What a nanobody needs to hold a YgiT-type zinc finger

The surface that the binder covers combines greasy and charged ground: two stretches of strand, the loops beside them and part of a helix. It belongs to a YgiT-type zinc finger protein from Caldicellulosiruptor, and the binder is a nanobody, a single antibody domain that makes contact mainly through three loops, CDR1, CDR2 and CDR3.

Target sequence: MDCVLCKSQLIHGEVNHIVDTESQIVIIKNVPAMICHQCGEYYLDNETAIKIEKLVDELLKNKTEITIANYTEIAA

Starting nanobody sequence: QVQLQESGGGLVEAGGSLRLSCLGSGLSPLLQILGWFRQAPGKEREFVASIRIYDTSTNYADSVKGRFTISRDNAKNTVYLQMSSLKPEDTAVYYCAGVEFFRWSVWGQGTQVTVSS

Computed backbone of the complex, before any changes:
Amino acid sequence: MDCVLCKSQLIHGEVNHIVDTESQIVIIKNVPAMICHQCGEYYLDNETAIKIEKLVDELLKNKTEITIANYTEIAA
Amino acid sequence: QVQLQESGGGLVEAGGSLRLSCLGSGLSPLLQILGWFRQAPGKEREFVASIRIYDTSTNYADSVKGRFTISRDNAKNTVYLQMSSLKPEDTAVYYCAGVEFFRWSVWGQGTQVTVSS
């Protein structure tokens, strides 16, 4: 599977996924992703992307300025 | 059903500035990256810049680095391309595009940018 930006081969890894809104920042650690080591871009598969959206939506309800969570403990 | 619509193109003198906008609608959690491409007459479409949705991660083509800035309004689902120090070789149709399913799956119709000397 190739990077859409530079066409280098992607490798499996984990990333810190960051959602930065006007009032809140959510960081989800250890998110499975396909990573391009040439340009640094990463890509989530469909299942992971859907889980991340739901997790972030729930975390944003807490009105905390910064929230850090671990994907493997919550979304597995 | 993701739809992208560009605006802000036009005629500008060399050395000038222009800001392009890309309004997204029908967005889904599968859309992970928005970006800009350009195509000059007789040339292949080329990557210009990209931004990951909801964070600050950006990428630029070498030919525009330091002159163009991509940004996103998190509240409005709008991506901007701020172009400065424009050159005649920046003349092209600029396309907004989005990444789903590990590919550039959605494209706008394009907006013309013309830089006169």

Residues are numbered sequentially along each chain, not by an antibody scheme. On the target, the strands supply His17 to Asp20, Met34 and Glu41 to Tyr43; the loops supply Met1, Val4, Leu5, Cys39, Leu44 and Asp45; the helix supplies Asn46, Ala49, Ile50 and Glu53. In the starting binder, CDR1 faces the helix and the end of the strands, CDR2 lies along the strands, and CDR3 covers Tyr43 and the loops. Binder Arg52 forms a salt bridge with target Glu41, a clear match of opposite charges.

The structures are computed, and every effect on binding is read from how a structure prediction model scores the interface; nothing here is measured. Each mutant is compared with the parent, meaning the best design so far, and replaces it only if it is predicted to do better.

Q: The first mutant is Asp55Gln, in CDR2. What does this change do?

A: It is more likely to bind, by the model, and becomes the parent. Asp55 makes only slight contact with target Ile18 and Tyr42. Gln55 lies against Ile18, and its side chain hydrogen-bonds to the Ile18 backbone and to Tyr42. A likely reason is that the longer, uncharged side chain reaches partners that Asp55 does not.

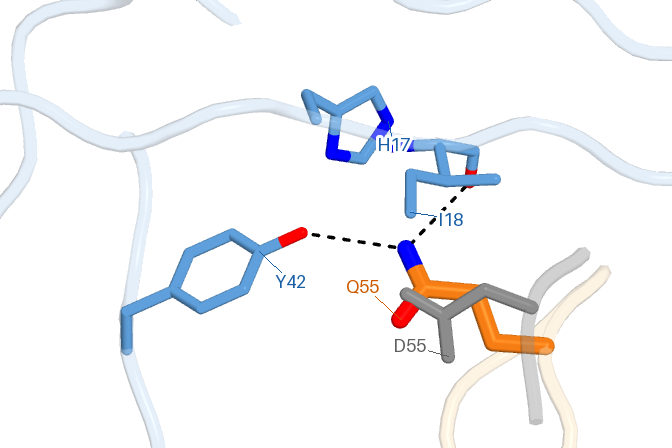
Close-up of Asp55Gln, with the old side chain in gray, the new one in orange and target residues His17, Ile18 and Tyr42 in blue. In every panel, a dashed line is a polar contact in that particular model; only those that persist from model to model count as bonds in the text.

Q: Two neighbours in CDR2 change together in Tyr54Ser + Gln55Trp. How does the pair fare?

A: The pair is predicted to boost binding, and both changes carry forward. Tyr54 rests on target Val19 and pairs backbone to backbone with Asp20; Ser54 keeps both contacts and adds a side-chain hydrogen bond to the backbone of Ile18. Trp55 gives up the hydrogen bonds of Gln55 but covers Ile18 and Asp20. The broad, largely nonpolar ring probably suits Ile18, though the pair cannot show which change matters more.

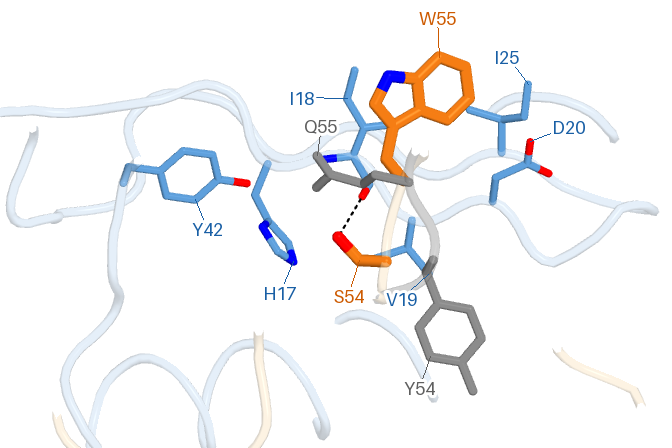
Close-up of Tyr54Ser + Gln55Trp, with target residues His17, Ile18, Val19, Asp20, Ile25 and Tyr42.

Q: In CDR3, Phe102Gly swaps an aromatic ring for a bare hydrogen. What follows?

A: Predicted binding stays about the same, so the parent stands. Phe102 sits among target Met1, Met34, Tyr43, Leu44 and Asp45, while Gly102 only grazes Met1 and Val4. Neighbouring Phe101 shifts its contacts from Asn46 to Met1, Leu44 and Asp45, which may make up for the missing ring.

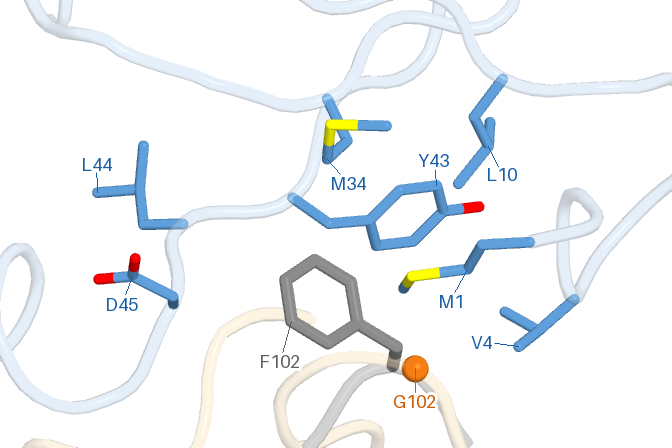
Close-up of Phe102Gly, with target residues Met1, Val4, Leu10, Met34, Tyr43, Leu44 and Asp45.

Q: Ile33Arg + Arg52Lys joins a change in CDR1 to one in CDR2. Is the mutant more or less likely to bind?

A: Far less likely, by the model; the parent is kept. Ile33 lies against target Glu41 and Tyr43. Arg33 forms a salt bridge with Glu41 but loses Tyr43. Lys52 keeps every listed contact of Arg52: the salt bridge with Glu41, the hydrogen bond to the backbone of Tyr42 and the contact with the Tyr42 side chain. Elsewhere, Asn59 loses its hydrogen bond to Glu41 and Trp104 leaves Leu5. Placing a second positive charge near Glu41 may cost more than it brings, but the two changes are not separated.

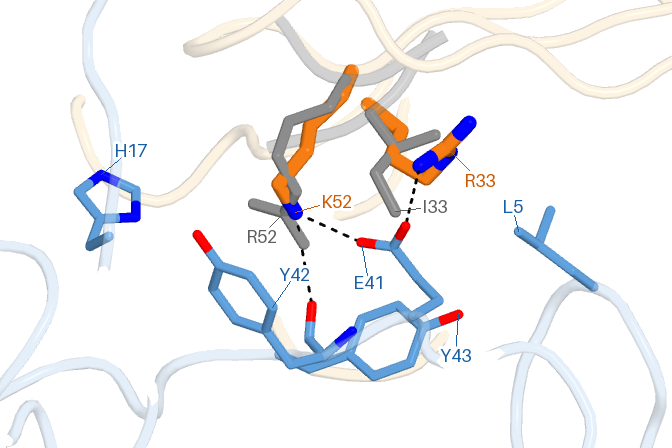
Close-up of Ile33Arg + Arg52Lys, with target residues Leu5, His17, Glu41, Tyr42 and Tyr43.

Q: What happens in Gln32Thr + Phe101Met, which alters CDR1 and CDR3 at once?

A: Predicted binding drops sharply, and neither change is kept. Gln32 rests on target Leu44 and hydrogen-bonds to its backbone through the side chain; Thr32 has no lasting contact with the target. Met101 still touches Asn46, as Phe101 does. Contacts from Leu30 to Ile50, Asn59 to Glu41 and Val99 to Val4 also go. The shorter Thr32 side chain may fall short of Leu44, but the pair leaves the blame unassigned.

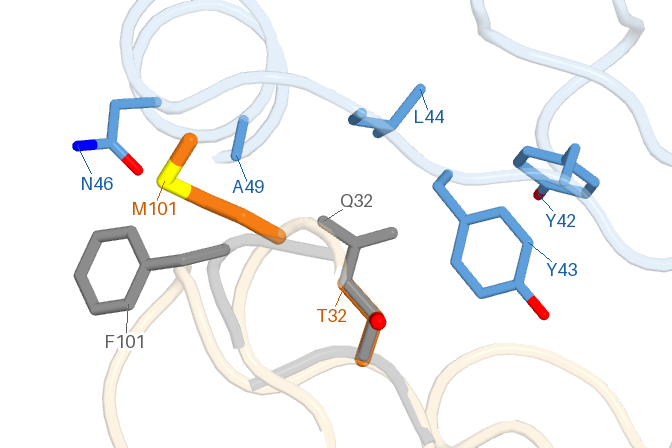
Close-up of Gln32Thr + Phe101Met, with target residues Tyr42, Tyr43, Leu44, Asn46 and Ala49.

Q: Leu30His + Arg52Trp changes CDR1 and CDR2 together. Where does that leave the mutant?

A: It is much less likely to bind, by the model, and the parent remains. In the parent, Leu30 covers target Asn46 and Ile50, while Arg52 holds Glu41 and Tyr42. The model settles on no dependable arrangement for the mutant, so there are no new contacts to interpret. Trp52 has no positive charge to offer Glu41, a plausible part of the loss, but Leu30His may contribute too.

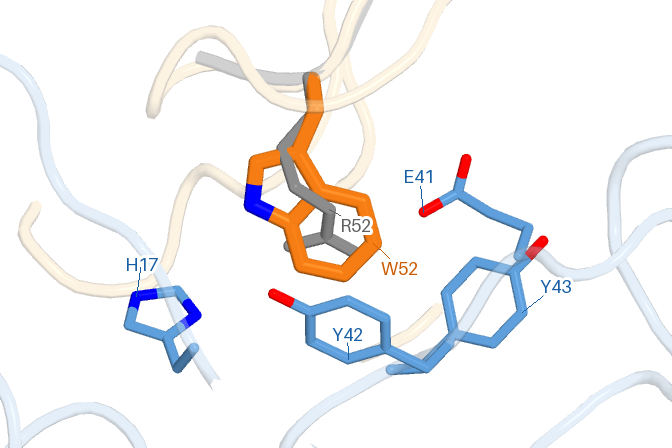
Close-up of Arg52Trp from the Leu30His + Arg52Trp mutant, laid onto the parent's pose, with target residues His17, Glu41, Tyr42 and Tyr43.

Q: Pro29Ala trims a side chain in CDR1. Does it matter?

A: Hardly: predicted binding is about level with the parent, which stays in place. Pro29 lies against target Glu53 on the helix, and so does Ala29. With the one contact preserved, a small nonpolar residue seems to be enough here.

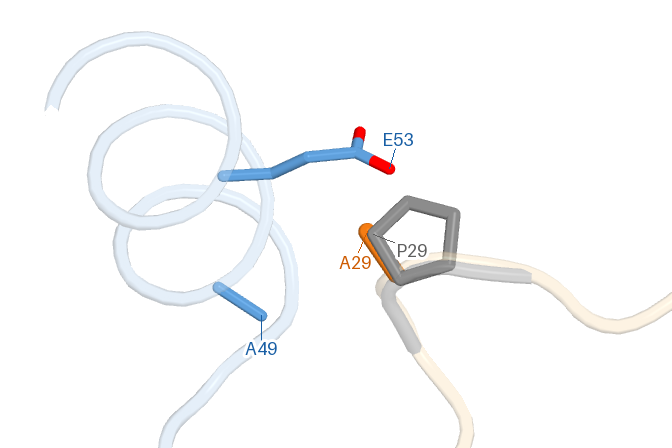
Close-up of Pro29Ala, with target residues Ala49 and Glu53.

Q: Now Arg52Tyr is tried alone in CDR2. What does the model say?

A: The mutant is predicted to diminish binding severely, so Arg52 stays. Arg52 pairs with target Glu41 and also engages Tyr42, by contact and by a hydrogen bond to its backbone. No reliable placement emerges with Tyr52. Tyrosine can hydrogen-bond, but it lacks the positive charge, and that is the likely problem opposite Glu41.

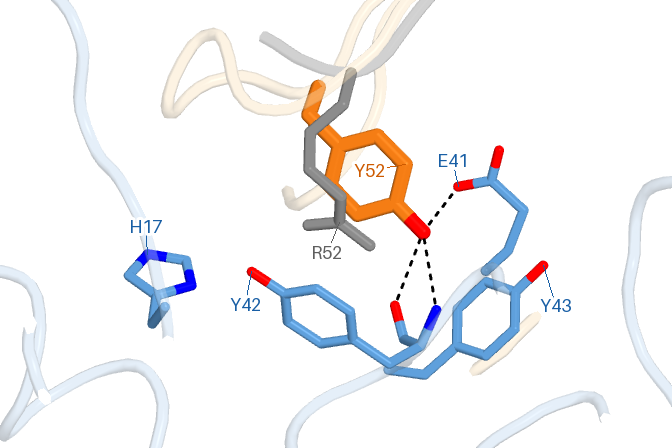
Close-up of Arg52Tyr, with target residues His17, Glu41, Tyr42 and Tyr43.

Q: Phe102Tyr keeps the ring in CDR3 and adds a hydroxyl. Does binding shift?

A: Not noticeably, by the model, and the parent is unchanged. Tyr102 keeps target Met1, Met34, Tyr43 and Asp45 but loses Leu44. Phe101 gains Asp45, while Val99 lets go of Val4. These small exchanges may roughly cancel.

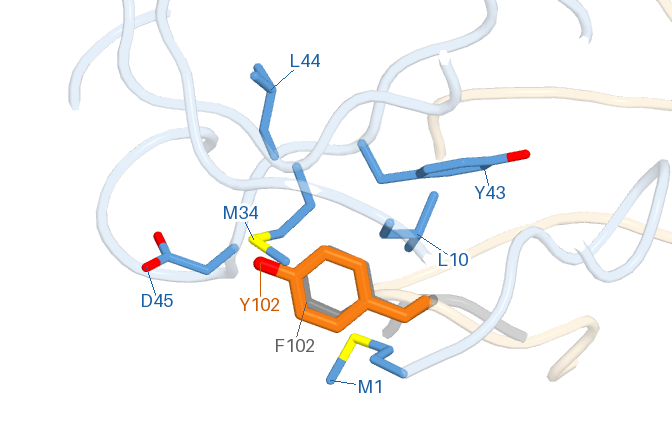
Close-up of Phe102Tyr, with target residues Met1, Leu10, Met34, Tyr43, Leu44 and Asp45.

Q: Ile33Pro + Trp55Tyr pairs a CDR1 change with a CDR2 change. What is the result?

A: This mutant is far less likely to bind, by the model, and is set aside. Ile33 touches target Glu41 and Tyr43, and Trp55 covers Ile18 and Asp20. The prediction offers no trustworthy interface for the mutant. Proline restricts the backbone, which may disturb CDR1, but Trp55Tyr cannot be cleared.

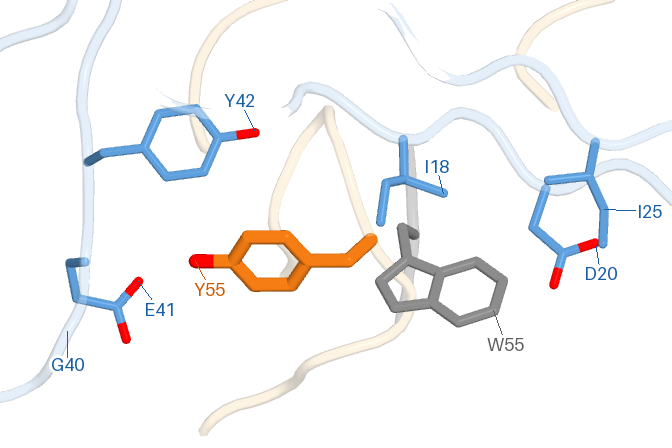
Close-up of Trp55Tyr from the Ile33Pro + Trp55Tyr mutant, with target residues Ile18, Asp20, Ile25, Gly40, Glu41 and Tyr42.

Q: How does Gln32Arg + Phe102Leu, with one change in CDR1 and one in CDR3, compare with the parent?

A: It compares very poorly in predicted binding, and the parent holds. Gln32 contacts target Leu44 and its backbone; Phe102 fills the area around Met1, Met34, Tyr43, Leu44 and Asp45. The mutant's pose is too uncertain to show what replaces them. Because Gly102 and Tyr102 are each tolerated alone, Gln32Arg is the stronger suspect, though Phe102Leu is never tested by itself.

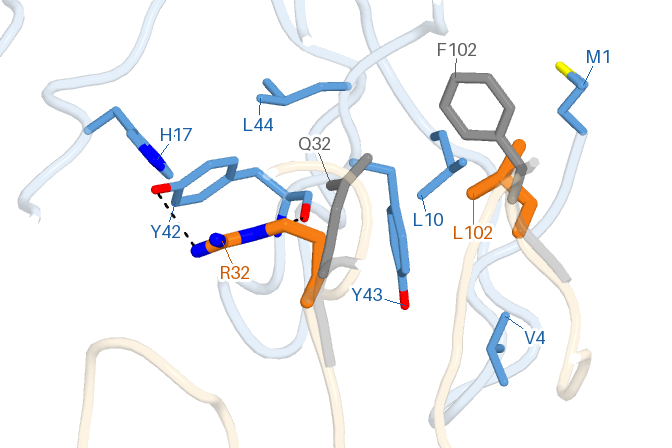
Close-up of Gln32Arg + Phe102Leu, with target residues Met1, Val4, Leu10, His17, Tyr42, Tyr43 and Leu44.

Q: Arg52Thr puts a short, neutral side chain into CDR2. What comes of it?

A: A large predicted loss of binding, and Arg52 is retained. Once more the salt bridge to target Glu41 and the contacts with Tyr42 are at stake, and the model finds no firm pose without them. Thr52 is both uncharged and shorter, so it can hardly stand in for arginine.

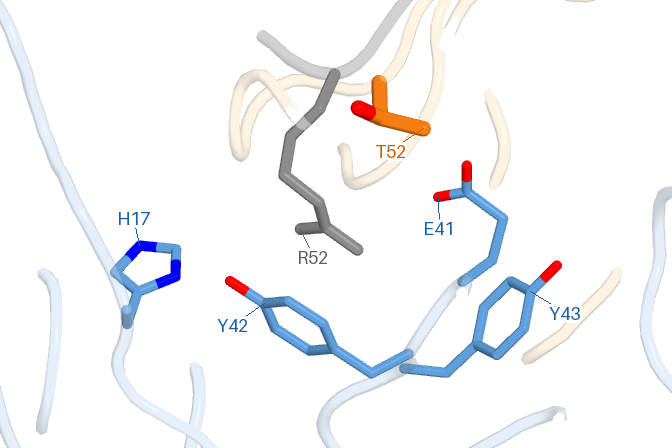
Close-up of Arg52Thr, with target residues His17, Glu41, Tyr42 and Tyr43.

Q: What of Gln32Ile + Arg103Val, in CDR1 and CDR3?

A: The mutant is predicted to diminish binding greatly, and the parent stays. Gln32 hydrogen-bonds to the backbone of target Leu44, whereas Arg103 makes only a faint contact with Val4. No dependable pose is available for the mutant. Ile32 cannot make a side-chain hydrogen bond, a likely handicap, but the effect of Arg103Val is not isolated.

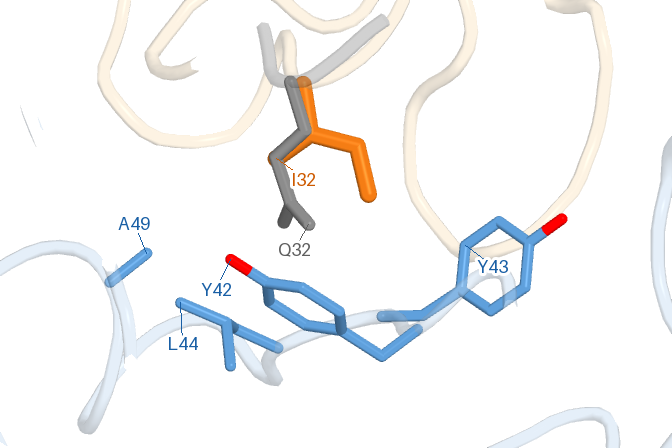
Close-up of Gln32Ile from the Gln32Ile + Arg103Val mutant, with target residues Tyr42, Tyr43, Leu44 and Ala49.

Q: Pro29Val + Asn59Glu changes CDR1 and CDR2. Which way does it go?

A: Down: it is less likely to bind, by the model, although the loss is smaller than the steepest ones above. The parent continues. Val29 still meets target Glu53. Glu59 keeps Leu5 but loses the hydrogen bond that Asn59 makes to Glu41, and Leu30 loses Ile50. Repulsion between Glu59 and Glu41, both negative, is a reasonable suspicion, not a proven cause.

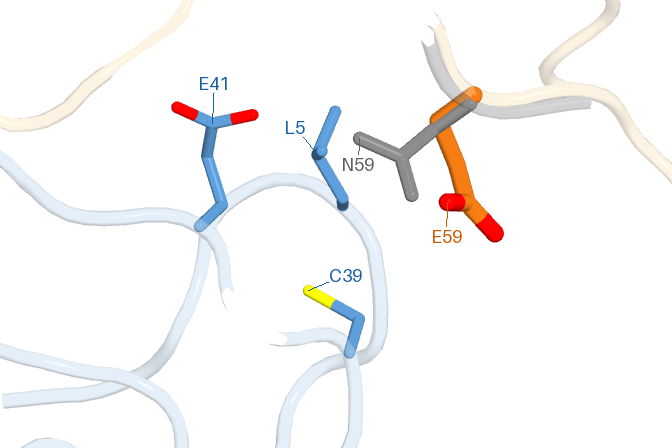
Close-up of Asn59Glu from the Pro29Val + Asn59Glu mutant, with target residues Leu5, Cys39 and Glu41.

Q: Asn59Arg brings a positive charge to the same CDR2 position. Does that help?

A: Predicted binding is about unchanged, so Asn59 remains. Arg59 forms a salt bridge with target Glu41 and a side-chain hydrogen bond to the backbone of Cys39, but no longer touches Leu5. The new polar contacts may simply offset the lost nonpolar one.

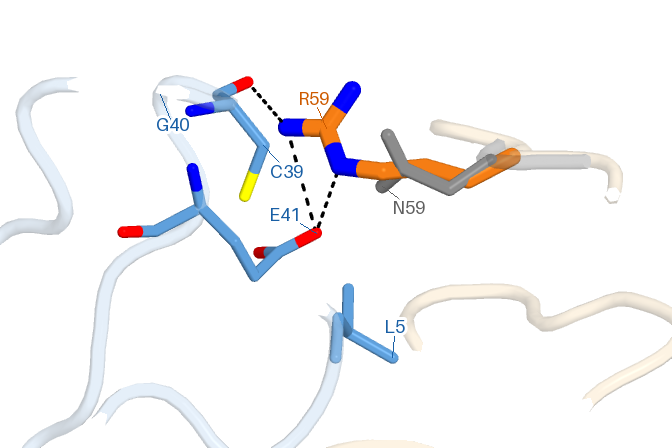
Close-up of Asn59Arg, with target residues Leu5, Cys39, Gly40 and Glu41.

Q: Phe101Gly removes a ring from CDR3, next door to Phe102. What is the outcome?

A: The mutant is more likely to bind, by the model, and becomes the parent, with Ser54 and Trp55 still in place. Phe101 rests on target Asn46; Gly101 only brushes Tyr43, Leu44 and Asn46. Gln32 gains contact with Tyr43, while Val99 loses Val4. A greasy ring against polar Asn46 may have been worth little, but the contacts do not fully explain the gain.

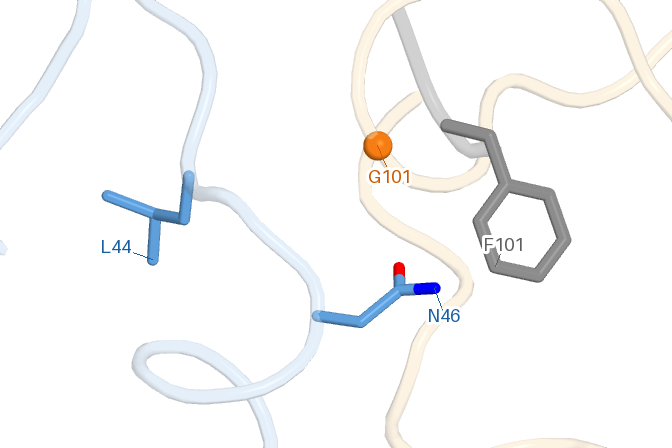
Close-up of Phe101Gly, with target residues Leu44 and Asn46.

Q: With Gly101 in the parent, Pro29Ile enlarges the nonpolar side chain in CDR1. Is there an effect?

A: No clear one: the model rates binding about as before, and the parent keeps Pro29. Ile29 touches target Glu53 just as Pro29 does. Extra nonpolar bulk probably finds little to gain beside a charged residue.

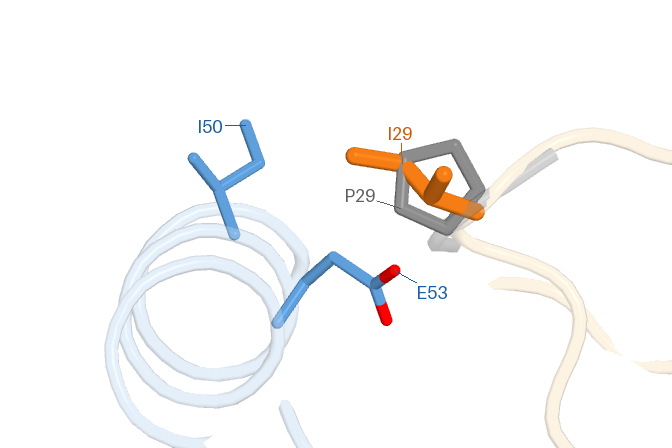
Close-up of Pro29Ile, with target residues Ile50 and Glu53.

Q: Leu30Val makes a modest trim in CDR1. How does it score against the parent?

A: About evenly in predicted binding, so Leu30 stays. Val30 keeps target Asn46 and Ile50 and adds Ala49. Both side chains are nonpolar and branched, which probably explains why one can replace the other.

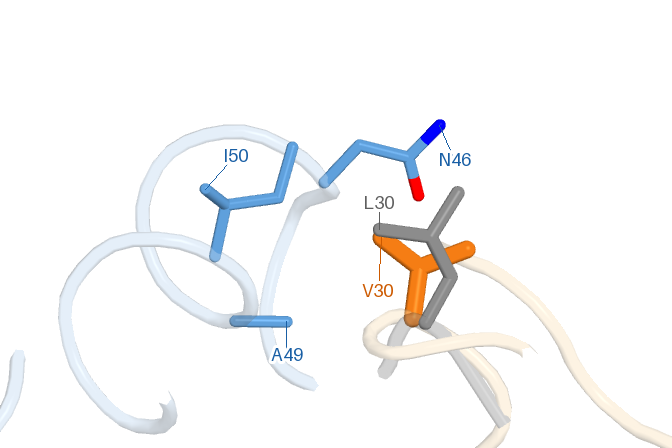
Close-up of Leu30Val, with target residues Asn46, Ala49 and Ile50.

The best design is therefore the starting nanobody with Tyr54Ser, Asp55Trp and Phe101Gly. It is far more likely to bind than the starting design, by the model, which is confident in the interface it predicts.

Final nanobody sequence: QVQLQESGGGLVEAGGSLRLSCLGSGLSPLLQILGWFRQAPGKEREFVASIRISWTSTNYADSVKGRFTISRDNAKNTVYLQMSSLKPEDTAVYYCAGVEGFRWSVWGQGTQVTVSS

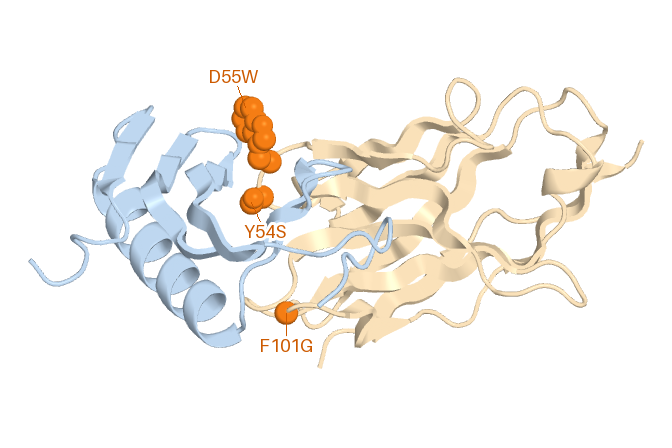
The whole final complex, with the target in pale blue, the binder in pale orange and the side chains that differ from the start shown as orange spheres.

What does this target want from a binder? The predictions favor, above all, a positive charge facing target Glu41. Arg52 supplies it, and Tyr or Thr alone in its place is predicted to cost a great deal; Lys remains open, since it is tried only alongside Ile33Arg. At position 32, the predictions favor keeping Gln, which reaches the backbone of Leu44. Thr, Arg and Ile all accompany large predicted losses, but always with a second change. Ile33 likewise looks worth keeping beside Glu41 and Tyr43, with the same caution.

Along the strand at Ile18 to Asp20, the favored pairing is a small polar Ser54 beside a broad Trp55, and an acidic residue at 55 is best avoided. Near the helix, position 30 accepts Leu or Val, and position 29 tolerates Pro, Ala or Ile. Position 59 takes Asn or Arg, while Glu is a risk so close to Glu41. In CDR3, Gly is favored at 101, and 102 is forgiving, at least of Gly and Tyr. The broader lesson is to match charge at Glu41, cover the nonpolar patches, and not assume that a larger side chain always improves predicted binding.